The target is enamine deaminase RidA (YjgF/YER057c/UK114 family) from Bradyrhizobium.

Target sequence: MSKSTNGATQRTAVYVSGMSFRGMPVPFGSRKGPLFASSGIPGSDPETELFPEDGALQVKFLFANIKRGIEAAGGSLEDIIKCTFHLRDEEIRQHLNASWEESFPDPASRPARHTLMLHNFPREIAVMAEFLAVLPAN

Starting minibinder sequence: MRERLRRMLAKMSPSDRRLILRLLESGKVRAYDAFIYYFFYDGIELTEEDKDLISEFYRAYKKHRLEHPDTRFGSPAGQVIDLIEVLRELQ

Predicted starting complex, target first:
């Protein structure tokens, strides 16, 4: 039988295959009550965990990873209220903007967004994201 | 190669080096994932030398994955051995 406490007061971790840096002590994200915060999310291929050389494809994988990550947390894209993106170079921004508008097409309900350049990326990584969400009741 | 690896790994805190060493010895972490973890989450500054070295590790890991497609969580043995030996020396 479960010995869990009140869910509104307990922080729980969410682990997602290929995005939790398997073996490292960092979950995909953490939930407490309705609040969910992700760790850094890579643009790696969900099947291989490798980084495609094509930055556009890496951005598409990033959004796929965001979607499957929020779904593993018990939510959906509509529960995301803010995304932060880090880009290796400015050329990635156009691909980010395209996927952003596909995922959040309604301007009236679009999440907050902050996009930064990050000069300190390993060469194979073009983009990283993190997000905050308000999840439906557990 | 060993000197470059030592210079890069010395930037990690002793506590982080001990954690990574334990995980590598147990087979719980891929060499490349350890680098990604600390560069994205702990803000370690990468020189061009560091980026070259990381790319060498990534290319070897990618080659290993393509040659052994059912071992997605494994790293080439030489890569893991090199990391373990240098981490032990830095203890």
């Amino acid at each position: 039988m479960s010995k869990s406490t009140n869910g509104a007061t307990q922080r729980t971790a969410v682990y997602v295959s290929g995005m939790s840096f398997r073996g490292m002590p960092v979950p995909f994200g953490s939930r407490k009550g309705p609040l969910f915060a992700s760790s850094g999310i890579p643009g790696s291929d969900p099947e291989t965990e490798l980084f495609p050389e094509d930055g556009a494809l890496q951005v598409k994988f990033l959004f796929a990873n965001i979607k499957r990550g929020i779904e593993a947390a018990g939510g959906s894209l509509e529960d995301i209220i803010k995304c932060t993106f880090h880009l290796r170079d400015e050329e990635i921004r156009q691909h980010l903007n395209a996927s952003w508008e596909e995922s959040f097409p309604d301007p009236a309900s679009r999440p907050a967004r902050h996009t930064l350049m990050l000069h300190n990326f390993p060469r194979e990584i073009a983009v990283m994201a993190e997000f905050l969400a308000v999840l439906p009741a557990n | 190669m060993r000197e470059r690896l030592r210079r890069m790994l010395a930037k990690m805190s002793p506590s982080d080096r001990r954690l990574i060493l334990r995980l590598l010895e147990s087979g719980k972490v891929r060499a490349y994932d350890a680098f990604i973890y600390y560069f994205f989450y702990d803000g370690i500054e990468l020189t061009e030398e560091d980026k070259d070295l990381i790319s060498e590790f990534y290319r070897a890991y990618k080659k290993h994955r393509l040659e052994h497609p059912d071992t997605r969580f494994g790293s080439p043995a030489g890569q893991v051995i090199d990391l373990i030996e240098v981490l032990r020396e830095l203890q």

However plausible they look, the structures and binding effects described here are computed, not measured.

F40D/D52L is predicted to destabilize the complex relative to the starting design, which remains the reference. Binder Phe40 rests against target Leu118, Phe121 and Met128, whereas aspartate finds no lasting partner, probably because a charge suits this nonpolar patch poorly. Binder Leu52 still touches target Arg123 but cannot form the salt bridge that Asp52 makes. Binder Tyr41 also loses its hydrogen bond to the target Gly40 backbone, so several losses may contribute.

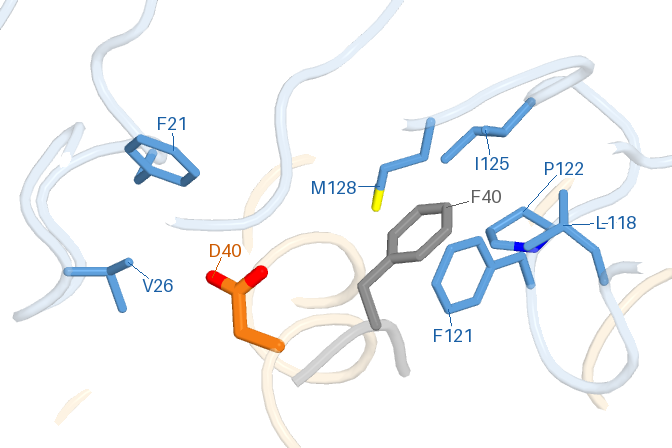
F40D near target Leu118, Phe121 and Met128, with the old side chain in gray, the new one in orange and target residues in blue. Only one of the repeated predictions is pictured each time, with dashes for its possible hydrogen bonds; the description keeps to bonds found in a majority of the models.

L23I/E45D/R72N leaves the modelled interface about as good as before, and the mutations are not kept. Binder Ile23 preserves the contact with target Met24 and adds Gly23. Binder loop positions 45 and 72 only graze the target with either side chain, which may explain their tolerance. Target Asn120 gains a contact with binder Lys51 and loses a hydrogen bond to the binder Leu46 backbone.

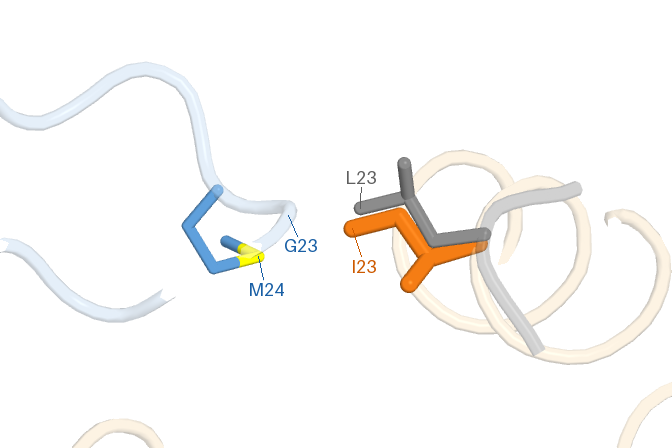
L23I beside target Gly23 and Met24.

F40M/D52P/R65N is computed to be strongly unfavorable and is dropped. The binder cannot be placed reliably, so only the old contacts offer clues. Binder Phe40 covers a nonpolar patch, Asp52 pairs with target Arg123, and binder Arg65 hydrogen-bonds to the target Thr48 backbone. Proline at 52 removes a charge and could distort the binder's fourth helix, though its effect is not isolated.

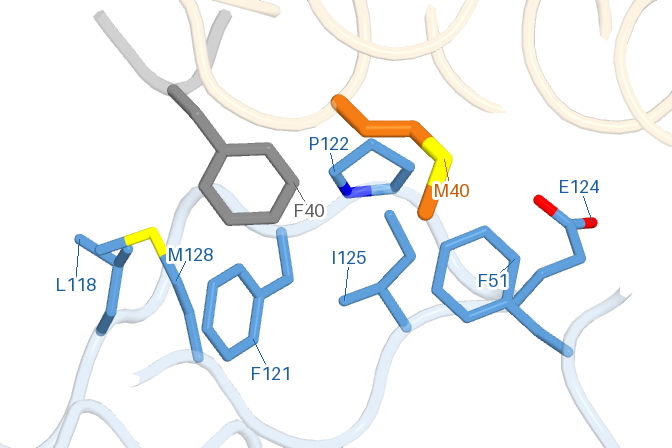
F40M overlaid on the reference pose, near target Leu118, Phe121 and Met128.

With D33A/I36K, the modelled interface deteriorates sharply, and the reference stands. No dependable binding arrangement emerges. In the reference, binder Asp33 touches target Phe21, and binder Ile36 sits among target Phe21, Pro122 and Ile125. Burying a charged lysine among those side chains is likely to be costly, and shortening residue 33 may add to the loss.

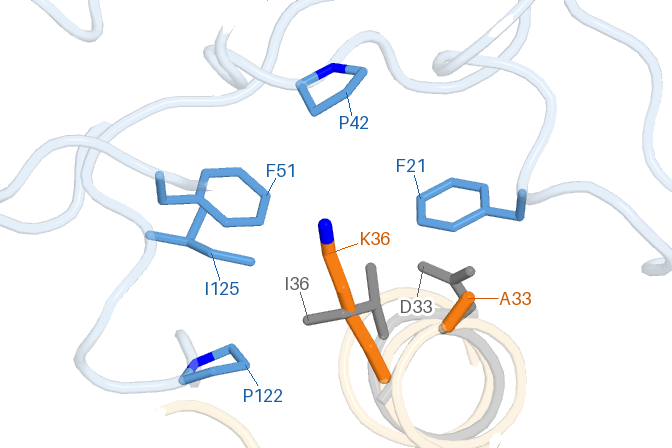
D33A/I36K overlaid on the reference pose, with target Phe21, Pro122 and Ile125.

S55Y/Y58M/F73D is predicted to destabilize the complex greatly and is set aside. Its position on the target is too uncertain to assign contacts. The replaced binder Tyr58 lies against target Leu50 and Glu124 and hydrogen-bonds to the Phe51 backbone, using a hydroxyl that methionine lacks. Binder Ser55 bonds to target Glu124, and binder Phe73 leans on target Arg22. With all three changed, the cause is unresolved.

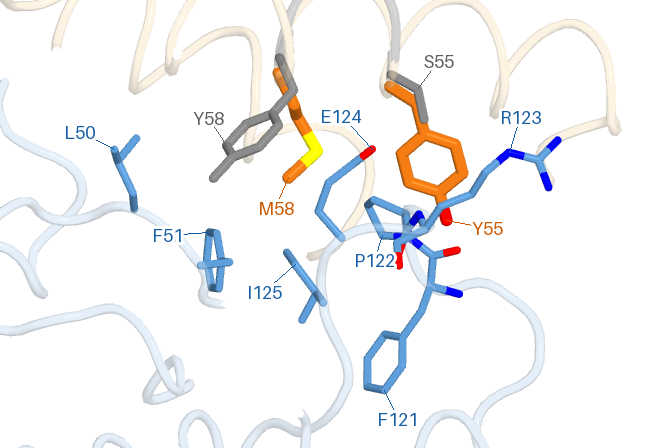
S55Y/Y58M overlaid on the reference pose, near target Leu50, Phe51 and Glu124.

Y37W/F40M/L46I is computed to be roughly neutral, so the reference is unchanged. At binder position 37, tryptophan trades target Met24 and Val26 for Phe21. Binder Met40 reaches target Phe121, Pro122, Ile125 and Met128, suggesting that a long nonpolar chain can stand in for the ring. This also points toward D52P or R65N as the trouble in F40M/D52P/R65N. Binder Ile46 keeps the backbone hydrogen bond to target Asn120 but loses Pro122.

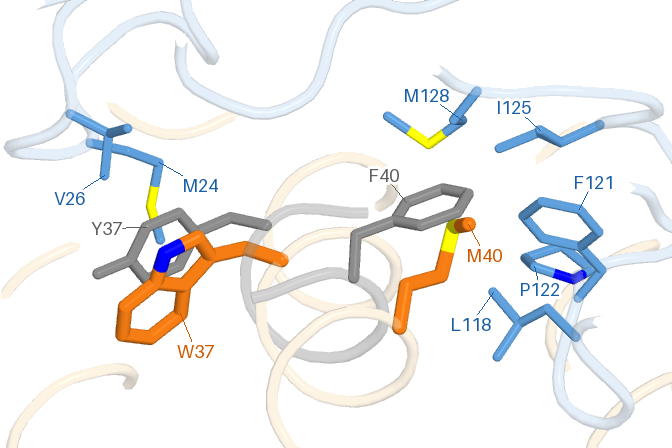
Y37W/F40M with target Met24, Val26, Phe121 and Met128.

The modelled interface deteriorates with L23I/K51R/D52E, which is not retained. Binder Arg51 still lies against target Arg123 but lacks the hydrogen bond from lysine to the target His119 backbone. Binder Glu52 preserves the salt bridge, while binder residues 23 and 38 lose their hold on target Met24. Since L23I is tolerated in another combination, the larger side chains at 51 and 52 are the likelier cause, despite their conserved charges.

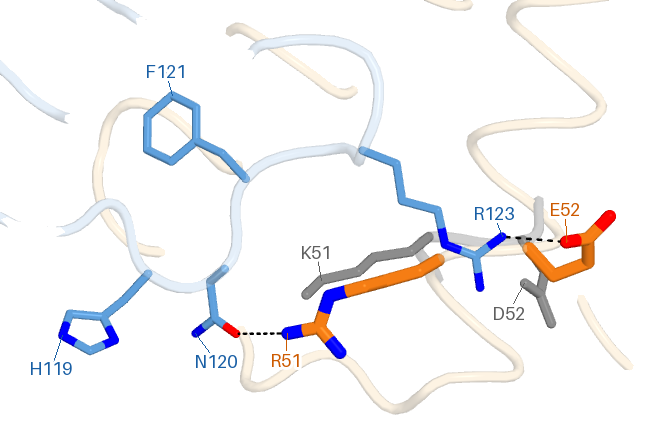
K51R/D52E near target His119, Asn120 and Arg123.

V29I/E45P/Y61F is predicted to stabilize the complex and becomes the reference. Binder Phe61 keeps the contact with target Leu50, so the tyrosine hydroxyl seems dispensable. Binder Ile29 only brushes target Met24, which valine contacts more fully, and binder residue 45 remains marginal. Target Glu124 gains packing from binder Tyr32 and loses its hydrogen bond to binder Ser55. These contacts do not clearly explain the gain, although proline might stiffen the binder loop that meets target Asn120.

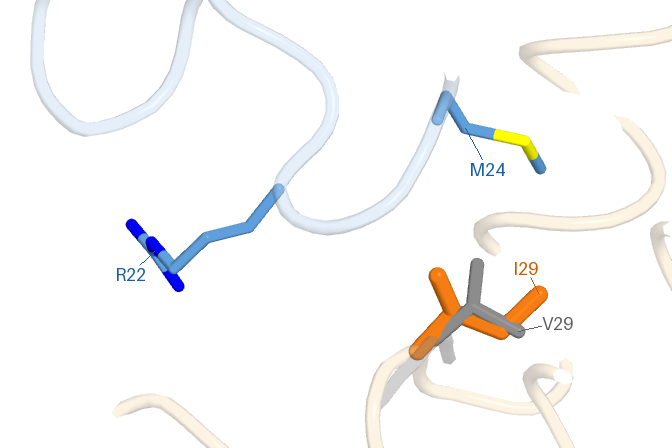
V29I beside target Arg22 and Met24.

F40L/E48L/S55T is computed to be unfavorable against the new reference and is discarded. Binder Phe40, which here touches target Pro42 and Met128, gives way to a leucine with no persistent contact, perhaps for lack of reach. Binder Leu48 loses both the salt bridge and the backbone hydrogen bond that Glu48 makes with target Arg123. Threonine at binder position 55 is as peripheral as serine. New contacts from binder Ile29, Lys51 and Ile54 apparently do not compensate.

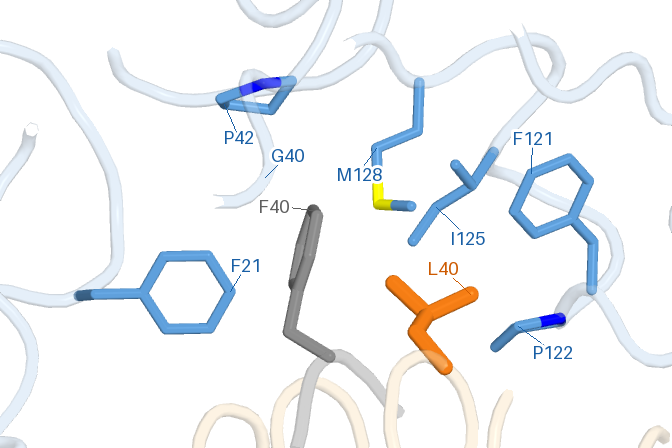
F40L among target Pro42, Phe121, Ile125 and Met128.

E48L/L66M/F73Y is predicted to destabilize the complex, and the reference holds. Binder Leu48 again gives up the pairing with target Arg123. Binder Met66 and Tyr73 fail to maintain the contacts with target Leu50 and Arg22, respectively, and binder Tyr32 disengages from target Glu124. Both designs containing E48L fare worse, which suggests that the acid matters, although neither tests it alone.

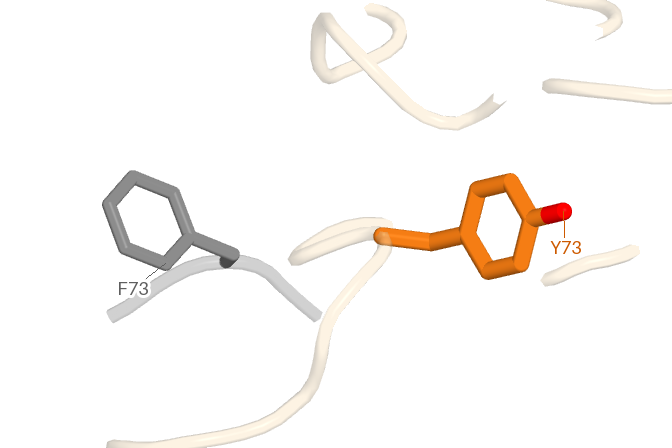
F73Y with the old binder overlaid on the new pose and no target residue close enough to draw.

With L46M/S55Y, the modelled interface improves, and both mutations pass into the reference. Binder Met46 retains the backbone hydrogen bond to target Asn120 and the packing against Asn120 and Pro122, and it also reaches target Phe121. Binder Tyr55 lies against target Arg123 and Glu124, which serine scarcely reaches. A flexible chain and a broad ring plausibly cover this target loop more fully, though their shares cannot be separated. The result also makes S55Y a less likely cause of the loss in S55Y/Y58M/F73D.

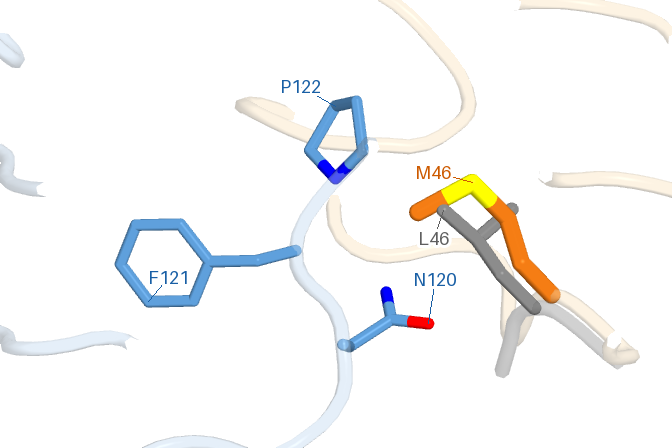
L46M beside target Asn120, Phe121 and Pro122.

I20T/M46S/Y58I is computed to be highly unfavorable and is not adopted. The model offers no trustworthy placement. Binder Ile20 only skims target Met24 in the reference, so the other mutations seem more consequential. Serine at 46 is probably too small to span target Asn120 to Pro122. Isoleucine at 58 has neither the ring that meets target Leu50 and Glu124 nor a hydroxyl for the Phe51 backbone.

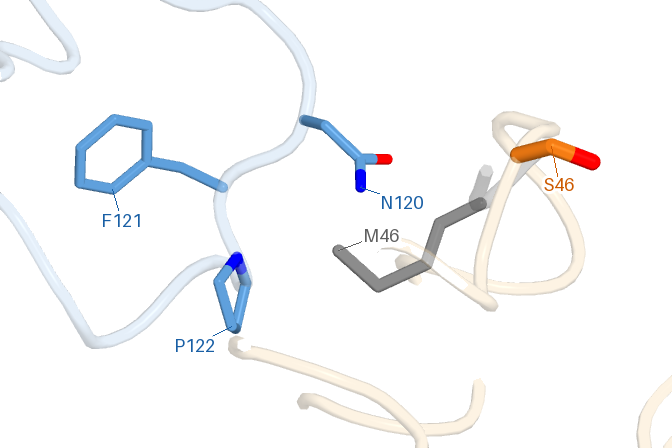
M46S overlaid on the reference pose, with target Asn120, Phe121 and Pro122.

For Y55R/F73Y, the prediction is a large destabilization of the complex, so the reference stays. No reliable bound structure results. Arginine at binder position 55 replaces the ring lying on target Arg123 and Glu124, and its charge might repel Arg123 or disturb the salt bridges there. Tyrosine at 73 adds a hydroxyl to the ring facing target Arg22. F73Y also appears in an earlier unfavorable design, so either mutation may be responsible.

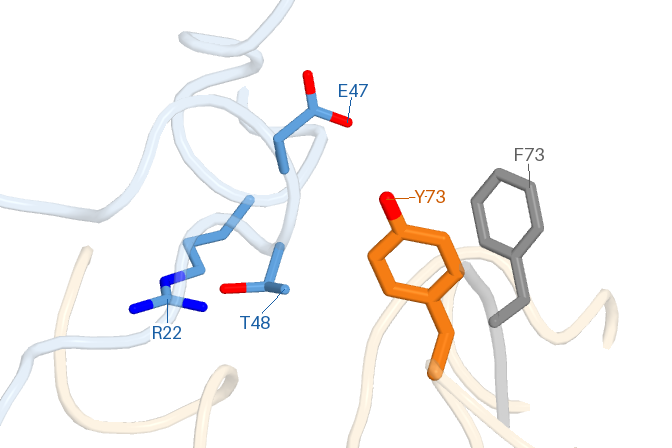
F73Y near target Arg22, Glu47 and Thr48.

K28Q/M46S makes the modelled interface deteriorate severely and is rejected. The binding geometry is again uncertain. Binder Lys28 makes only glancing contact with target Gly23, whereas binder Met46 covers target Asn120, Phe121 and Pro122. A second large loss involving M46S supports the inference that this position needs nonpolar bulk as well as its backbone hydrogen bond.

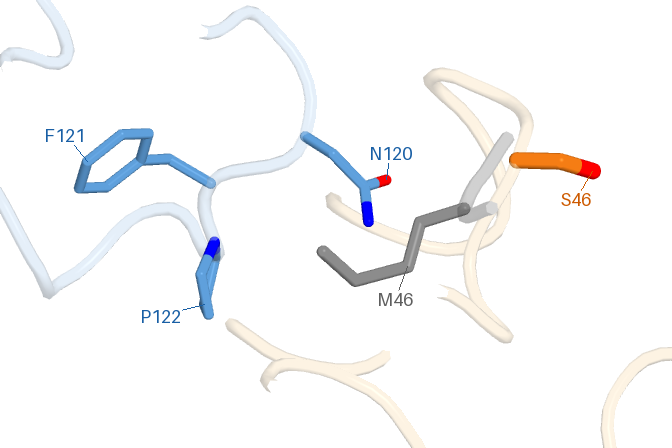
M46S superimposed on the reference pose beside target Asn120, Phe121 and Pro122.

R30Y/F61L has little effect on the predicted stability of the complex and is not carried forward. Binder Tyr30 loses the salt bridge to target Glu49, but binder Arg72 forms one instead, which may offset the change. Binder Leu61 does not keep the ring's contact with target Leu50. Binder Leu66 and Phe73 also lose contacts, while Tyr58 gains packing against target Phe51. This part of the interface seems able to rearrange at little cost.

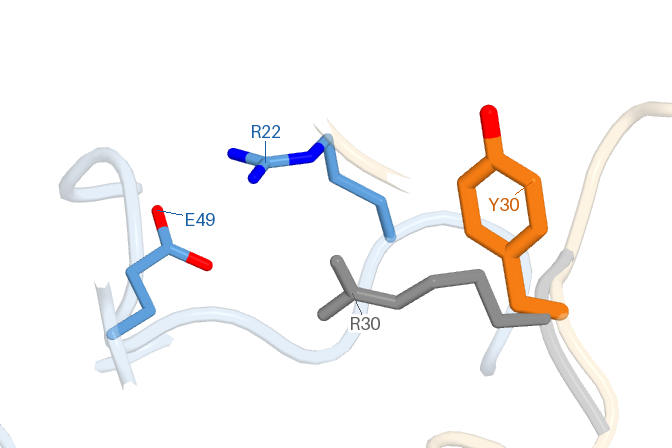
R30Y near target Arg22 and Glu49.

I36M/K62F is computed to be very unfavorable, leaving the reference in place. Binder Met36 touches target Pro122 and Ile125 just as isoleucine does, and binder Phe62 meets target Leu50 just as lysine does. Binder Phe40 loses its contact with target Asn120, but this hardly explains so large an effect. Keeping the same neighbors does not guarantee an equally good fit.

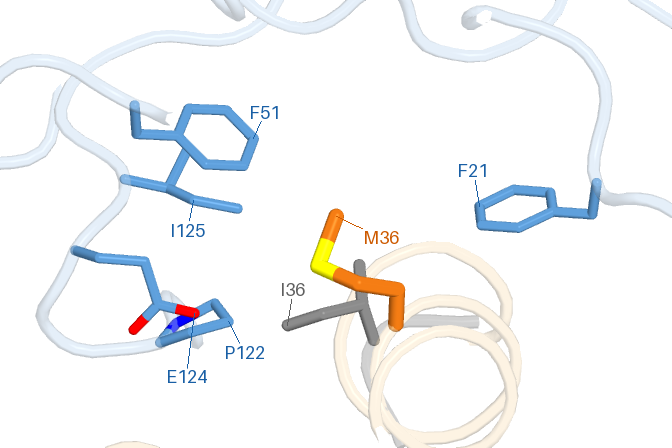
I36M among target Phe21, Pro122 and Ile125.

K28L/I44S is predicted to destabilize the complex substantially and is not kept. Binder Leu28 has no sustained contact, and binder Ser44 preserves the backbone hydrogen bond to target Asn120. The larger changes lie elsewhere: binder Tyr32 loses its bond and packing with target Glu124, binder Ile29 leaves target Met24, and binder Tyr37 picks up target Phe51 and Pro122. The mutations may act indirectly, by altering the binder's loops or how it sits.

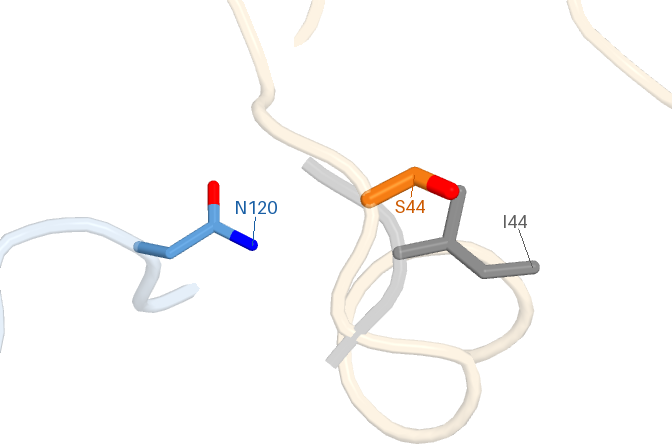
I44S beside target Asn120.

The best design overall carries V29I/E45P/L46M/S55Y/Y61F. It is computed to be far more favorable than the start, and its interface is predicted with confidence.

Final sequence: MRERLRRMLAKMSPSDRRLILRLLESGKIRAYDAFIYYFFYDGIPMTEEDKDLIYEFYRAFKKHRLEHPDTRFGSPAGQVIDLIEVLRELQ

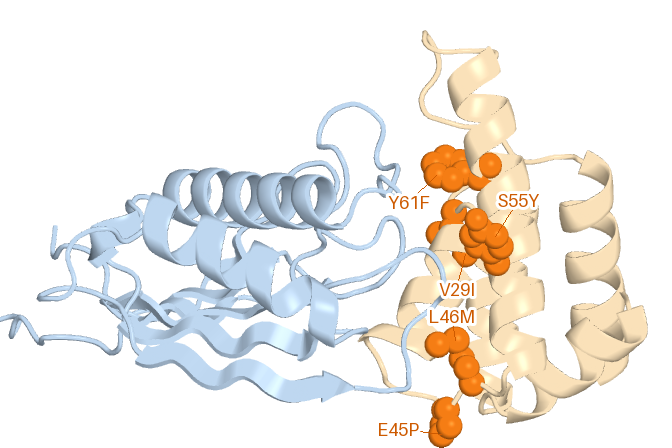
The final complex, with the target in pale blue, the binder in pale orange and the side chains that differ from the start as orange spheres.

The predictions favor a binder that closely covers the target loop from His119 to Ile125. Its nonpolar face suits binder Ile36, a large hydrophobic residue at 40 (phenylalanine, with methionine tolerated) and methionine at 46, while the binder backbone at 39, 44 and 46 hydrogen-bonds to target Asn120. Around target Arg123 and Glu124, the favored binder residues are acids at 48 and 52, lysine at 51 and tyrosines at 32, 55 and 58. Beyond this loop, binder Ile29, Tyr37, Tyr38 and Tyr41 offer nonpolar surface to the target region around Phe21 and Met24. Binder Phe61 and Phe73 meet target Leu50 and Arg22, respectively, although these contacts appear more exchangeable.

Because the mutations come in groups, the warnings are inferences. The predictions disfavor charges at binder positions 36 and 40, serine at 44 or 46, loss of the acids facing target Arg123, proline within the fourth helix, and removal of the rings at 55 and 58. Even conservative changes such as I36M, F40L, K51R/D52E and F73Y occur only in designs computed to be unfavorable, so shape and reach appear to matter along with chemical class.